The target is polyphosphate kinase from Rhodobacterales: MIALDHIALAAATLSEGVDYVKTRSGVTVPFGGAHPGRGTHNALTATGGGSYLEIIAPDPEQDEPQTPRLFDLDATTTKAALMGGPRIQTYLLRTDDIERDMAIFREHDFDLGQSVTAARGDLRWQIALRGDAKLNAQGVVPVLLQWPDGPHVSESMDNQGLSLQRLDIHTPLADELTALYRALGLVDDRISVTPAAHPAITATYQTPDGKLAVLGD

The starting design is a helical minibinder of 68 residues: DLLERIQENEDARDAFEFFQRAMERLQELLEERRQGGGDDDERIRRSVERVARFAVAYLAAALAILQQ

Predicted complex (target, then binder):
């Protein structure tokens, strides 16, 4: 079983990311938590359909981590992109067998690195990370994680009334990504992939007042 | 010599490249609107904002180099 887990909106600061979402959707996404020793913190809200939104940024209250921050956040190209505002940096899939699905990614020429344990507060999960913390194909190839058995974290997560309607992925690797989705067995009518010269990820949400808000455009 | 220093700086180069991509996207949106493609003013406004932000980032990087 594989499914969309969450969308990661990166920002230069967490407050900028929260303000960006508020301006576009009317929703203030609440603080989630810090990632101790990894130099990031986030804000989180459930978005329906078993998925959630993560706003993630470098945490200025932590010492500089000894390893690169998640999601290529320390790359000069990421810092340059964030000068244009918050952006959808990547998205994540959850699996019930992380080693099986990492092998499928490798068969499709995407190296996800190694499965490592991640933590936030008392929460523990497995995530596939490269040692350099880089993303594949500038984030259009998703990150893979596996939660412990039990209810999904979004079920206990704050819910501000945002409902994910569409995740639109543009990439020069559209055929390869579509083939990867098929090999993984990923079926989600909200996700679309379109050929394009440059990678881009946008997400459309229905807001609590019934309007549409677009992030990442 | 100063132009070469600006062109070799990673921050200036990356900002200029993102500026170019943002301009290309804006041109696509404007063409869609001219053809009646259902584009809305908010998408164009956001695209203009991104172009402006990247232009400012480029100029800031270039000014920092000139002050060295």
């Amino acid at each position: 079983m594989i499914a969309l887990d969450h969308i990661a909106l990166a920002a230069a600061t967490l407050s900028e990311g929260v303000d960006y979402v508020k301006t576009r959707s009317g929703v203030t996404v609440p603080f989630g938590g810090a990632h101790p020793g990894r130099g990031t913190h986030n804000a989180l809200t459930a978005t329906g359909g078993g998925s959630y939104l993560e706003i993630i940024a470098p945490d200025p209250e932590q010492d500089e981590p000894q390893t690169p921050r998640l999601f290529d956040l320390d790359a000069t190209t990421t810092k340059a992109a964030l000068m244009g505002g918050p952006r959808i940096q990547t998205y994540l899939l959850r699996t019930d067998d992380i080693e099986r699905d990492m092998a499928i990614f490798r068969e499709h020429d995407f190296d996800l690195g190694q499965s490592v344990t991640a933590a936030r507060g008392d929460l523990r999960w497995q995530i596939a990370l490269r040692g350099d913390a880089k993303l594949n194909a500038q984030g259009v190839v998703p990150v893979l994680l596996q939660w412990p058995d039990g209810p999904h974290v979004s079920e206990s997560m704050d819910n501000q009334g945002l409902s994910l309607q569409r995740l639109d992925i543009h990439t020069p690797l559209a055929d390869e990504l579509t083939a990867l989705y098929r090999a993984l067995g990923l079926v989600d009518d909200r996700i679309s992939v379109t050929p394009a010269a440059h990678p881009a990820i946008t997400a459309t949400y229905q807001t609590p007042d019934g309007k549409l808000a677009v992030l990442g455009d | 010599d100063l132009l070469e220093r600006i062109q070799e700086n990673e921050d200036a180069r990356d900002a200029f490249e993102f500026f170019q991509r943002a301009m290309e996207r804006l041109q696509e949106l404007l063409e869609e609107r001219r053809q009646g493609g259902g584009d809305d003013d908010e998408r164009i406004r956001r695209s203009v904002e991104r172009v402006a932000r990247f232009a400012v980032a480029y100029l800031a990087a270039a000014l920092a180099i000139l002050q060295q």

The site centres on a helical stretch of the target from Thr76 to Gly84, where Ala80, Ala81 and Met83 offer a nonpolar surface. Around it lie the target's Glu16, Thr23, Arg24, His198 and Asp217. Every structure and change in binding here comes from prediction, not measurement. Each mutant is built on and compared with the baseline, the best design so far.

The first replacement is R50K, in helix 3 of the binder. The partners of Arg50 are unknown, since the starting design cannot be placed reliably on the target. Once R50K is introduced, the binder is predicted to bind more tightly, and this mutant becomes the baseline. Lys50 only grazes the target's Gly84, Gly216 and Asp217, too little to explain the gain.

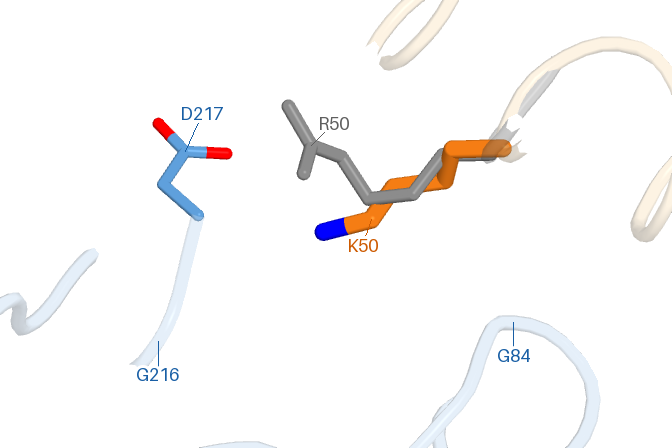
R50K, with the old side chain gray, the new one orange, and target residues Gly84, Gly216 and Asp217 blue. Each close-up shows one of several predicted models, with close polar atoms joined by dashes; the text goes by what most predictions agree on, which may be fewer bonds.

In A15L+F18Y+R46W, the binder gives up Ala15, which brushes target Ala80; Phe18, which rests on Ala80 and Ala81; and Arg46, which lies against the like-charged Arg24. By the model's reckoning, this mutant is a far weaker binder than the baseline. It has no dependable placement, so contacts cannot show why.

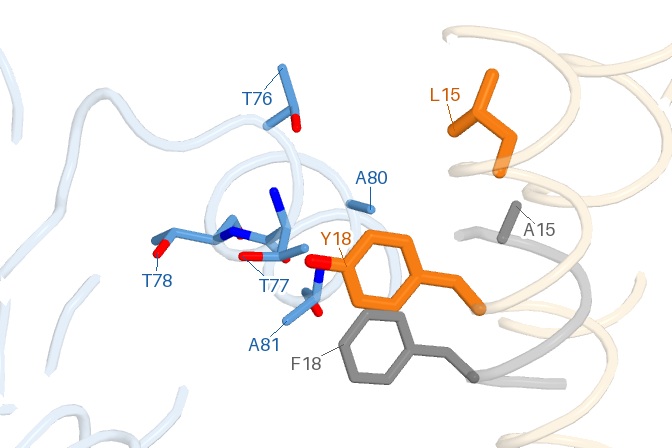
F18Y+A15L, overlaid on the baseline pose near target Thr77, Ala80 and Ala81.

D40V+R46W again replaces the arginine beside target Arg24, along with Asp40, which has no lasting target contact. With this pair, the binder may well bind far more avidly, as modelled, and both are kept. Trp46 lies against target Thr23 and Arg24, plausibly trading charge repulsion for broad packing. Elsewhere, binder Arg43 gains a salt bridge to Asp217, and binder Asp14 leaves Thr77.

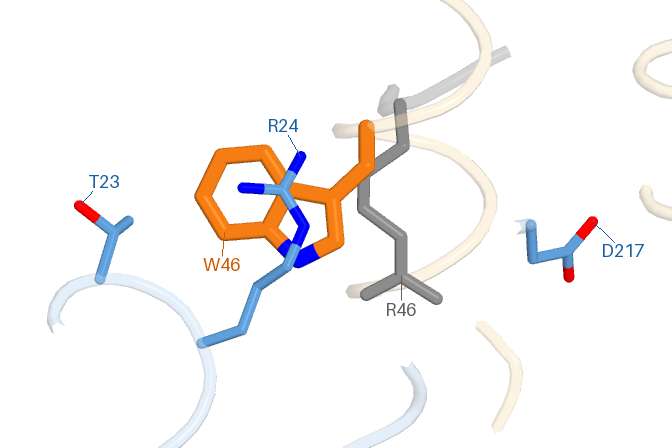
R46W with target Thr23, Arg24 and Asp217.

Binder Arg53 forms a salt bridge with target Glu16 and touches Gly84, while binder Phe54 covers Ala81, Met83 and Gly84. Were the binder to take on R53I+F54H, the predicted result would be a large loss of binding. No convincing complex emerges. Isoleucine cannot keep the salt bridge and histidine is more polar than phenylalanine, so either may be responsible.

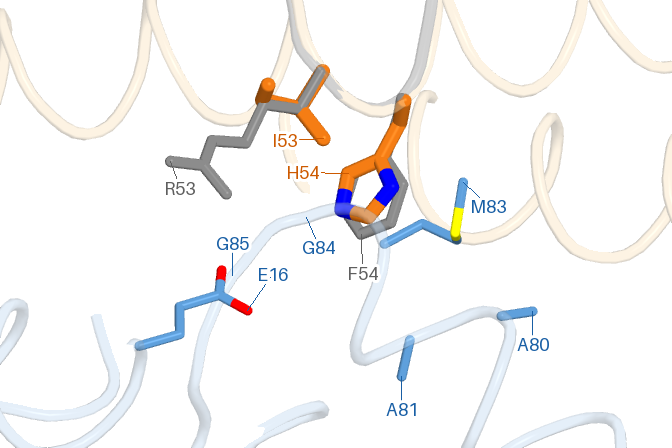
R53I+F54H, overlaid on the baseline pose near target Glu16, Ala81, Met83 and Gly84.

F54L changes only the ring over target Ala81, Met83 and Gly84. Once it is introduced, modelled binding is neither appreciably tighter nor weaker, and Phe54 stays. Leu54 loses Ala81 but holds Met83 and Gly84, while binder Arg43 reaches Val214. A nonpolar side chain apparently serves here without being aromatic.

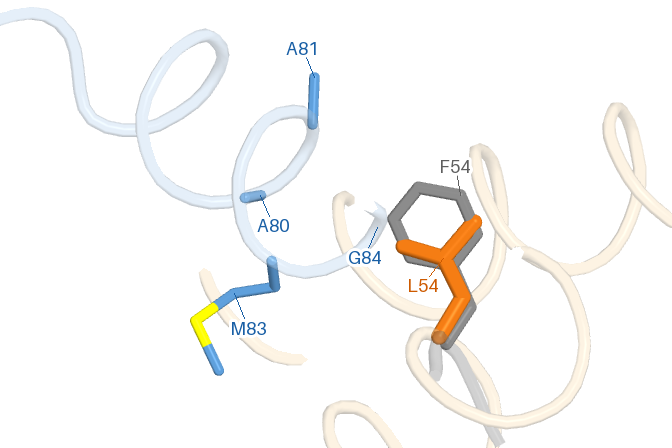
F54L with target Ala81, Met83 and Gly84.

D14T+F18T+R25N alters helix 2, where Asp14 meets target Ala80, Phe18 covers Ala80 and Ala81, and Arg25 pairs with Asp217. The model rates this mutant a much weaker binder than the baseline. Thr14 contacts target Thr76 and Thr77, and binder Arg21 hydrogen-bonds to His198, but Thr18 scarcely reaches the alanines. Asp217 loses its salt bridges to both Arg25 and Arg43, and these losses probably outweigh the gains.

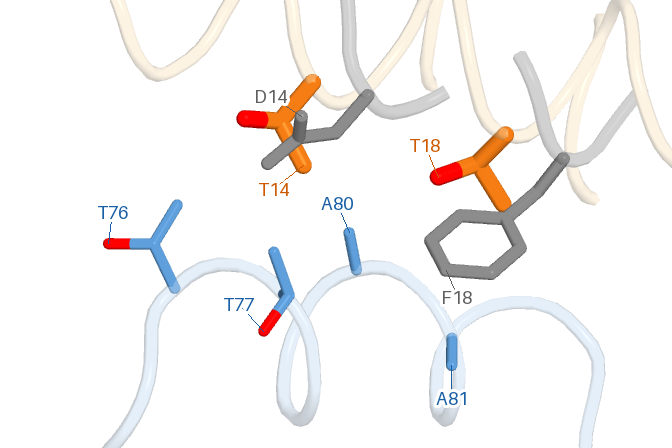
D14T+F18T with target Thr76, Thr77, Ala80 and Ala81.

D14Q+R21P+E24D replaces Asp14, on target Ala80, together with Arg21 and Glu24, which respectively lean on and skim target His198. With these replacements, the binder is expected to bind less avidly. Gln14 spans target Thr76, Thr77 and Ala80, but Pro21 and Asp24 make no lasting contact, and binder Trp46 loses Thr23. Proline, lacking a backbone amide hydrogen, may also distort helix 2.

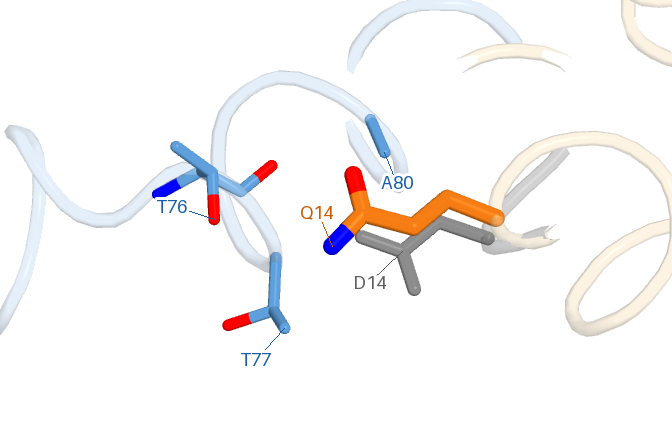
D14Q with target Thr76, Thr77 and Ala80.

F18M+R53D exchanges the ring on target Ala80 and Ala81 and the arginine paired with target Glu16. Were the binder to adopt both, computed binding would fall sharply. The mutant finds no clear position, possibly because Asp53 would face a glutamate of like charge, although Met18 may contribute.

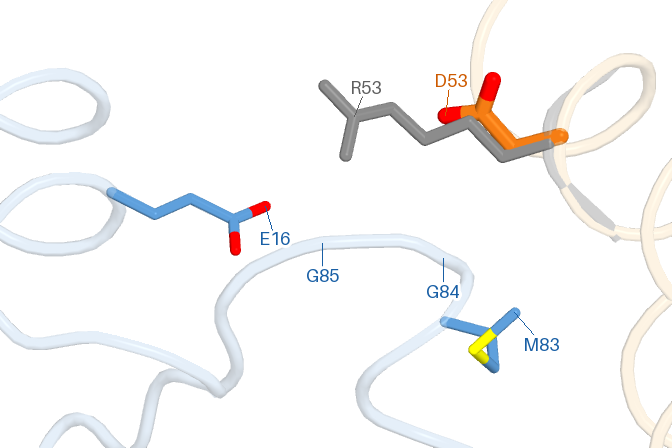
R53D, overlaid on the baseline pose near target Glu16, Met83 and Gly84.

A15L+F18Y returns to Ala15, now without a steady partner, and Phe18, still on target Ala80 and Ala81. Once the pair is introduced, predicted binding tightens, giving a new baseline. Leu15 reaches target Ala80 and Met83, while Tyr18 keeps the ring's contacts and hydrogen-bonds to the backbone of Thr77. Both additions plausibly help. This design differs from the second mutant only by D40V, so Val40 matters in this combination, though its contacts do not explain how.

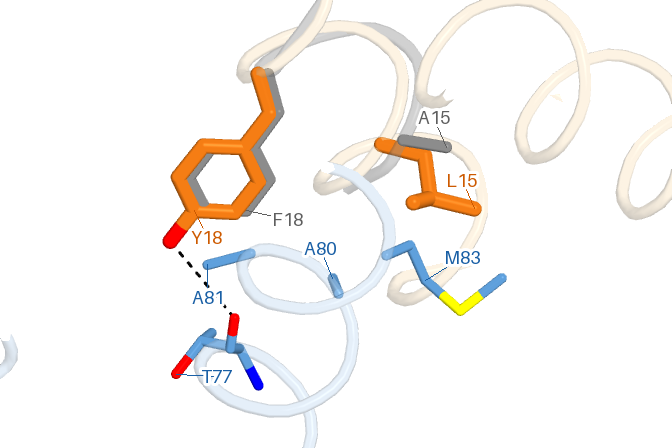
F18Y+A15L with target Thr77, Ala80, Ala81 and Met83.

In D11M+D14A+L66A, the outgoing Asp11 grazes target Thr76, Asp14 grazes Thr76, Thr77 and Ala80, and Leu66 has no steady target contact. By the model's reckoning, this mutant binds more strongly, and all three replacements carry forward. Met11 settles on target Thr76 and Ala80, Ala14 meets Thr77, and binder Glu10 now touches Thr76. Nonpolar, helix-favoring residues probably suit this uncharged patch better than aspartates, which are costly to strip of water.

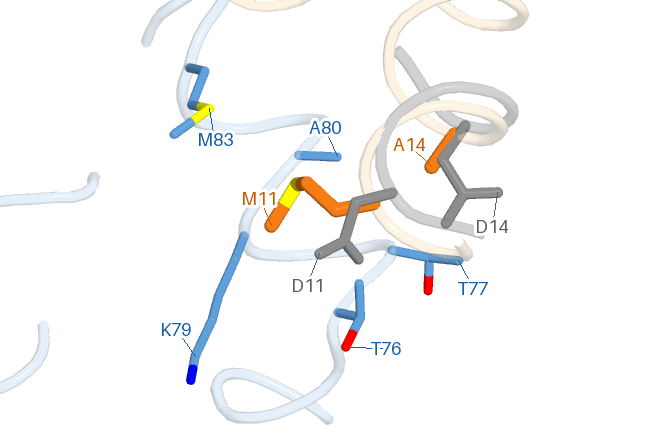
D11M+D14A with target Thr76, Thr77 and Ala80.

Y18M+R21S+W46M takes Tyr18 from target Thr77, Ala80 and Ala81, Arg21 from His198, and Trp46 from Thr23 and Arg24. So altered, the binder is predicted to bind far less avidly. Met18 retains only Ala81, Met46 only Arg24, and Ser21 nothing steady. Flexible methionines seem unable to cover the surface that the rings do.

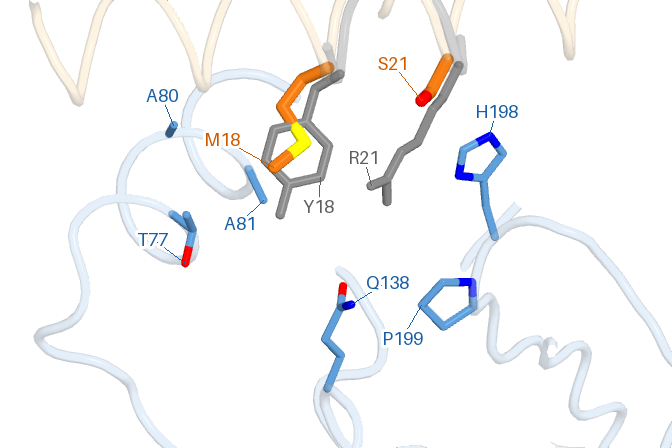
Y18M+R21S with target Thr77, Ala80, Ala81 and His198.

Binder Met11 rests on target Thr76 and Ala80, and binder Arg53 now hydrogen-bonds to the Met83 backbone besides contacting Glu16 and Gly84. Were the binder to take on M11S+R53Y, the modelled result would be a severe loss of binding. No trustworthy arrangement is found; serine may be too short to pack, and tyrosine cannot supply arginine's charge.

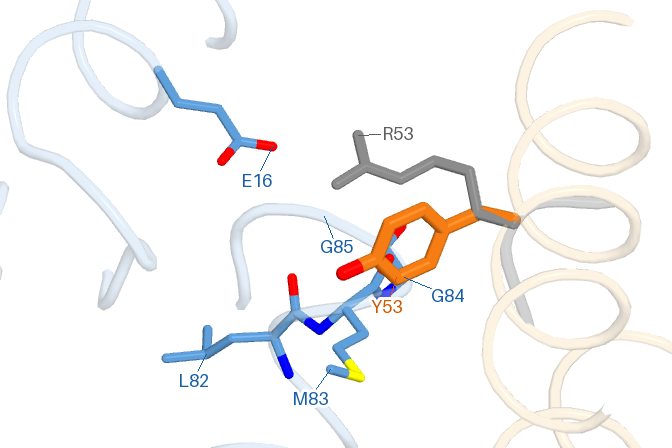
R53Y, overlaid on the baseline pose near target Glu16, Met83 and Gly84.

M11Y replaces just the methionine on target Thr76 and Ala80. Once it is introduced, predicted binding is about the same, and Met11 remains. Tyr11 keeps both partners and adds target Lys79, but binder Tyr18 loses its hydrogen bond to Thr77, perhaps cancelling the benefit.

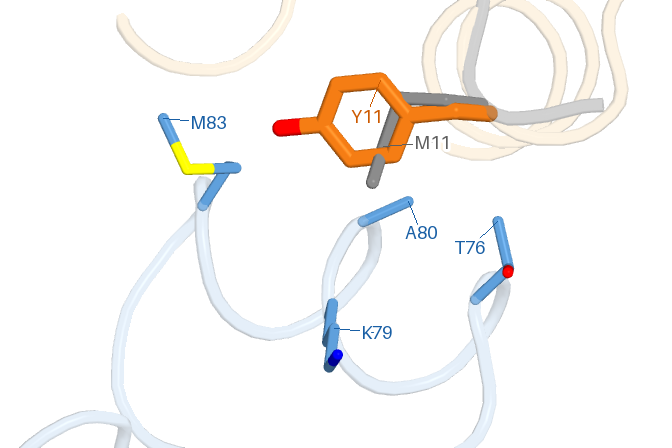
M11Y with target Thr76, Lys79 and Ala80.

R21Q+K50R+R53F involves Arg21 on target His198, Lys50 on Gly84, and Arg53 on Glu16, Met83 and Gly84. The model judges this mutant a weaker binder than the baseline. Gln21 keeps His198, and Arg50 gains a salt bridge and backbone hydrogen bond with target Asp217, though it nears the positive Arg24. Binder Glu10 and Glu24 add hydrogen bonds, and Trp46 reaches target Val214. However, Phe53 merely rests on Met83 and Gly84, and binder Ala57 leaves Met83. The additions apparently cannot offset the repulsion and the lost polar bonds of Arg53.

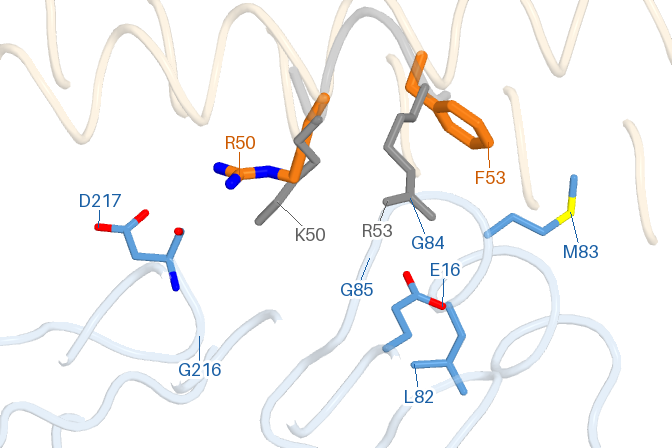
R53F+K50R with target Glu16, Met83, Gly84 and Asp217.

F16L+R21Q changes Phe16, which lacks a steady target partner, and Arg21, on target His198. With these, the binder may well bind much as before, by prediction, and the baseline stands. Gln21 still meets His198, suggesting that this contact needs no charge, and binder Trp46 picks up Val214.

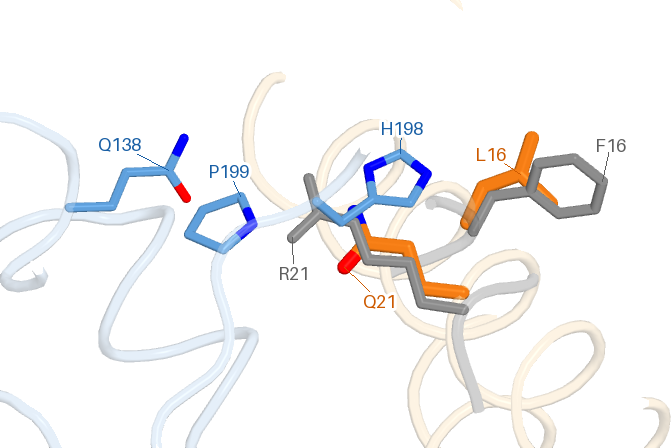
R21Q+F16L with target Gln138, His198 and Pro199.

Binder Glu10 touches target Thr76, and binder Ala57 sits against Met83. Were the binder to take on E10K+A57K, predicted binding would drop steeply. The complex cannot be modelled with confidence. A long, charged lysine may not fit where alanine meets Met83, though the charge reversal at position 10 could also matter.

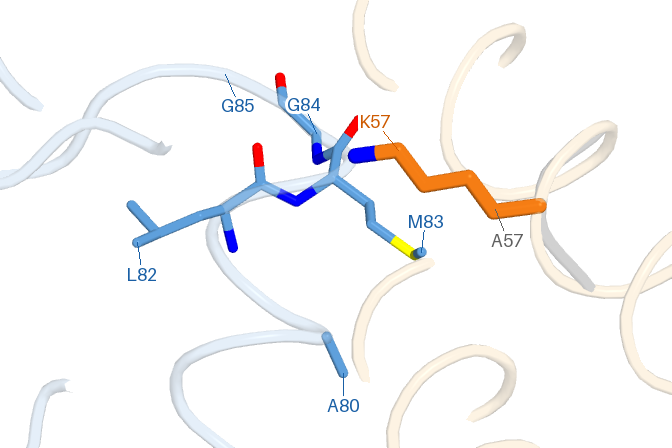
A57K, overlaid on the baseline pose near target Ala80, Met83 and Gly84.

E10M+A14E+F54K replaces Glu10 on target Thr76, Ala14 on Thr77, and Phe54 on Ala81 and Gly84. Once these are introduced, the binder becomes far weaker in the model, with no assured placement. A likely cause is that Glu14 and Lys54 bring charges into uncharged packing sites.

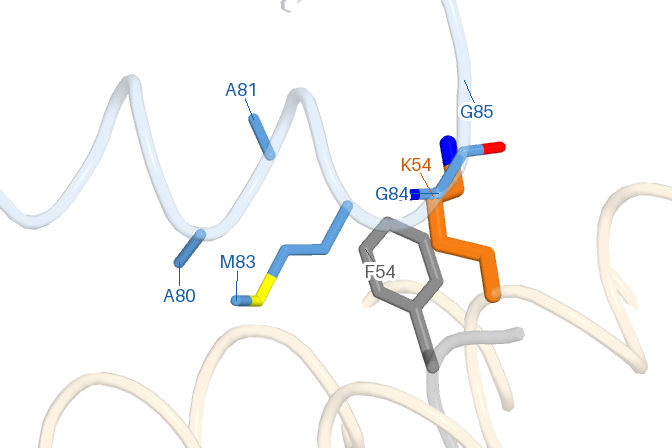
F54K, overlaid on the baseline pose near target Ala81, Met83 and Gly84.

The best design overall carries D11M+D14A+A15L+F18Y+D40V+R46W+K50 in place of Arg50, together with L66A. It has a confidently modelled interface and is predicted to bind far better than the start. Its sequence is: DLLERIQENEMARALFEYFQRAMERLQELLEERRQGGGDVDERIRWSVEKVARFAVAYLAAALAIAQQ

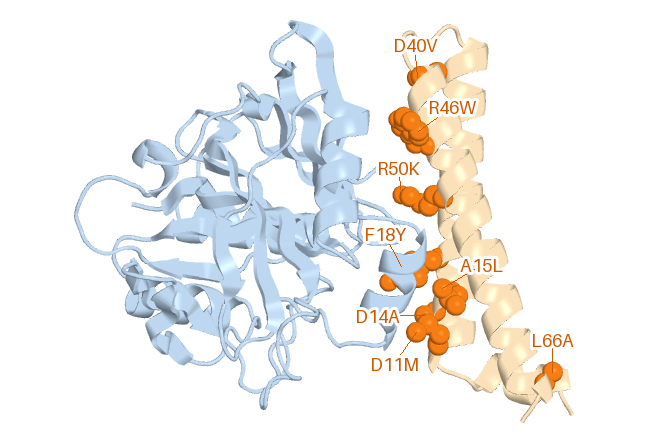
The final complex, with the target pale blue, the binder pale orange, and side chains that differ from the start as orange spheres.

The predictions favor a binder that covers the target's Thr76 to Gly84 stretch with largely nonpolar side chains. On binder helix 2, this means methionine or tyrosine at 11, alanine at 14, leucine at 15, and a tyrosine at 18 that can hydrogen-bond to the target backbone. On helix 3, it means phenylalanine or leucine at 54 and probably a small residue at 57.

Around that core, they favor binder Arg53 paired with target Glu16, Arg25 paired with target Asp217, Trp46 against target Thr23 and Arg24, and lysine over arginine at 50. Arginine or glutamine at 21 serves against target His198, and Val40 is worth keeping despite making no steady contact. They disfavor charges at 14, 54 and 57, proline within helix 2, loss of the rings at 18 and 46, and removal of Arg53, although each of these cautions rests on mutants with several replacements.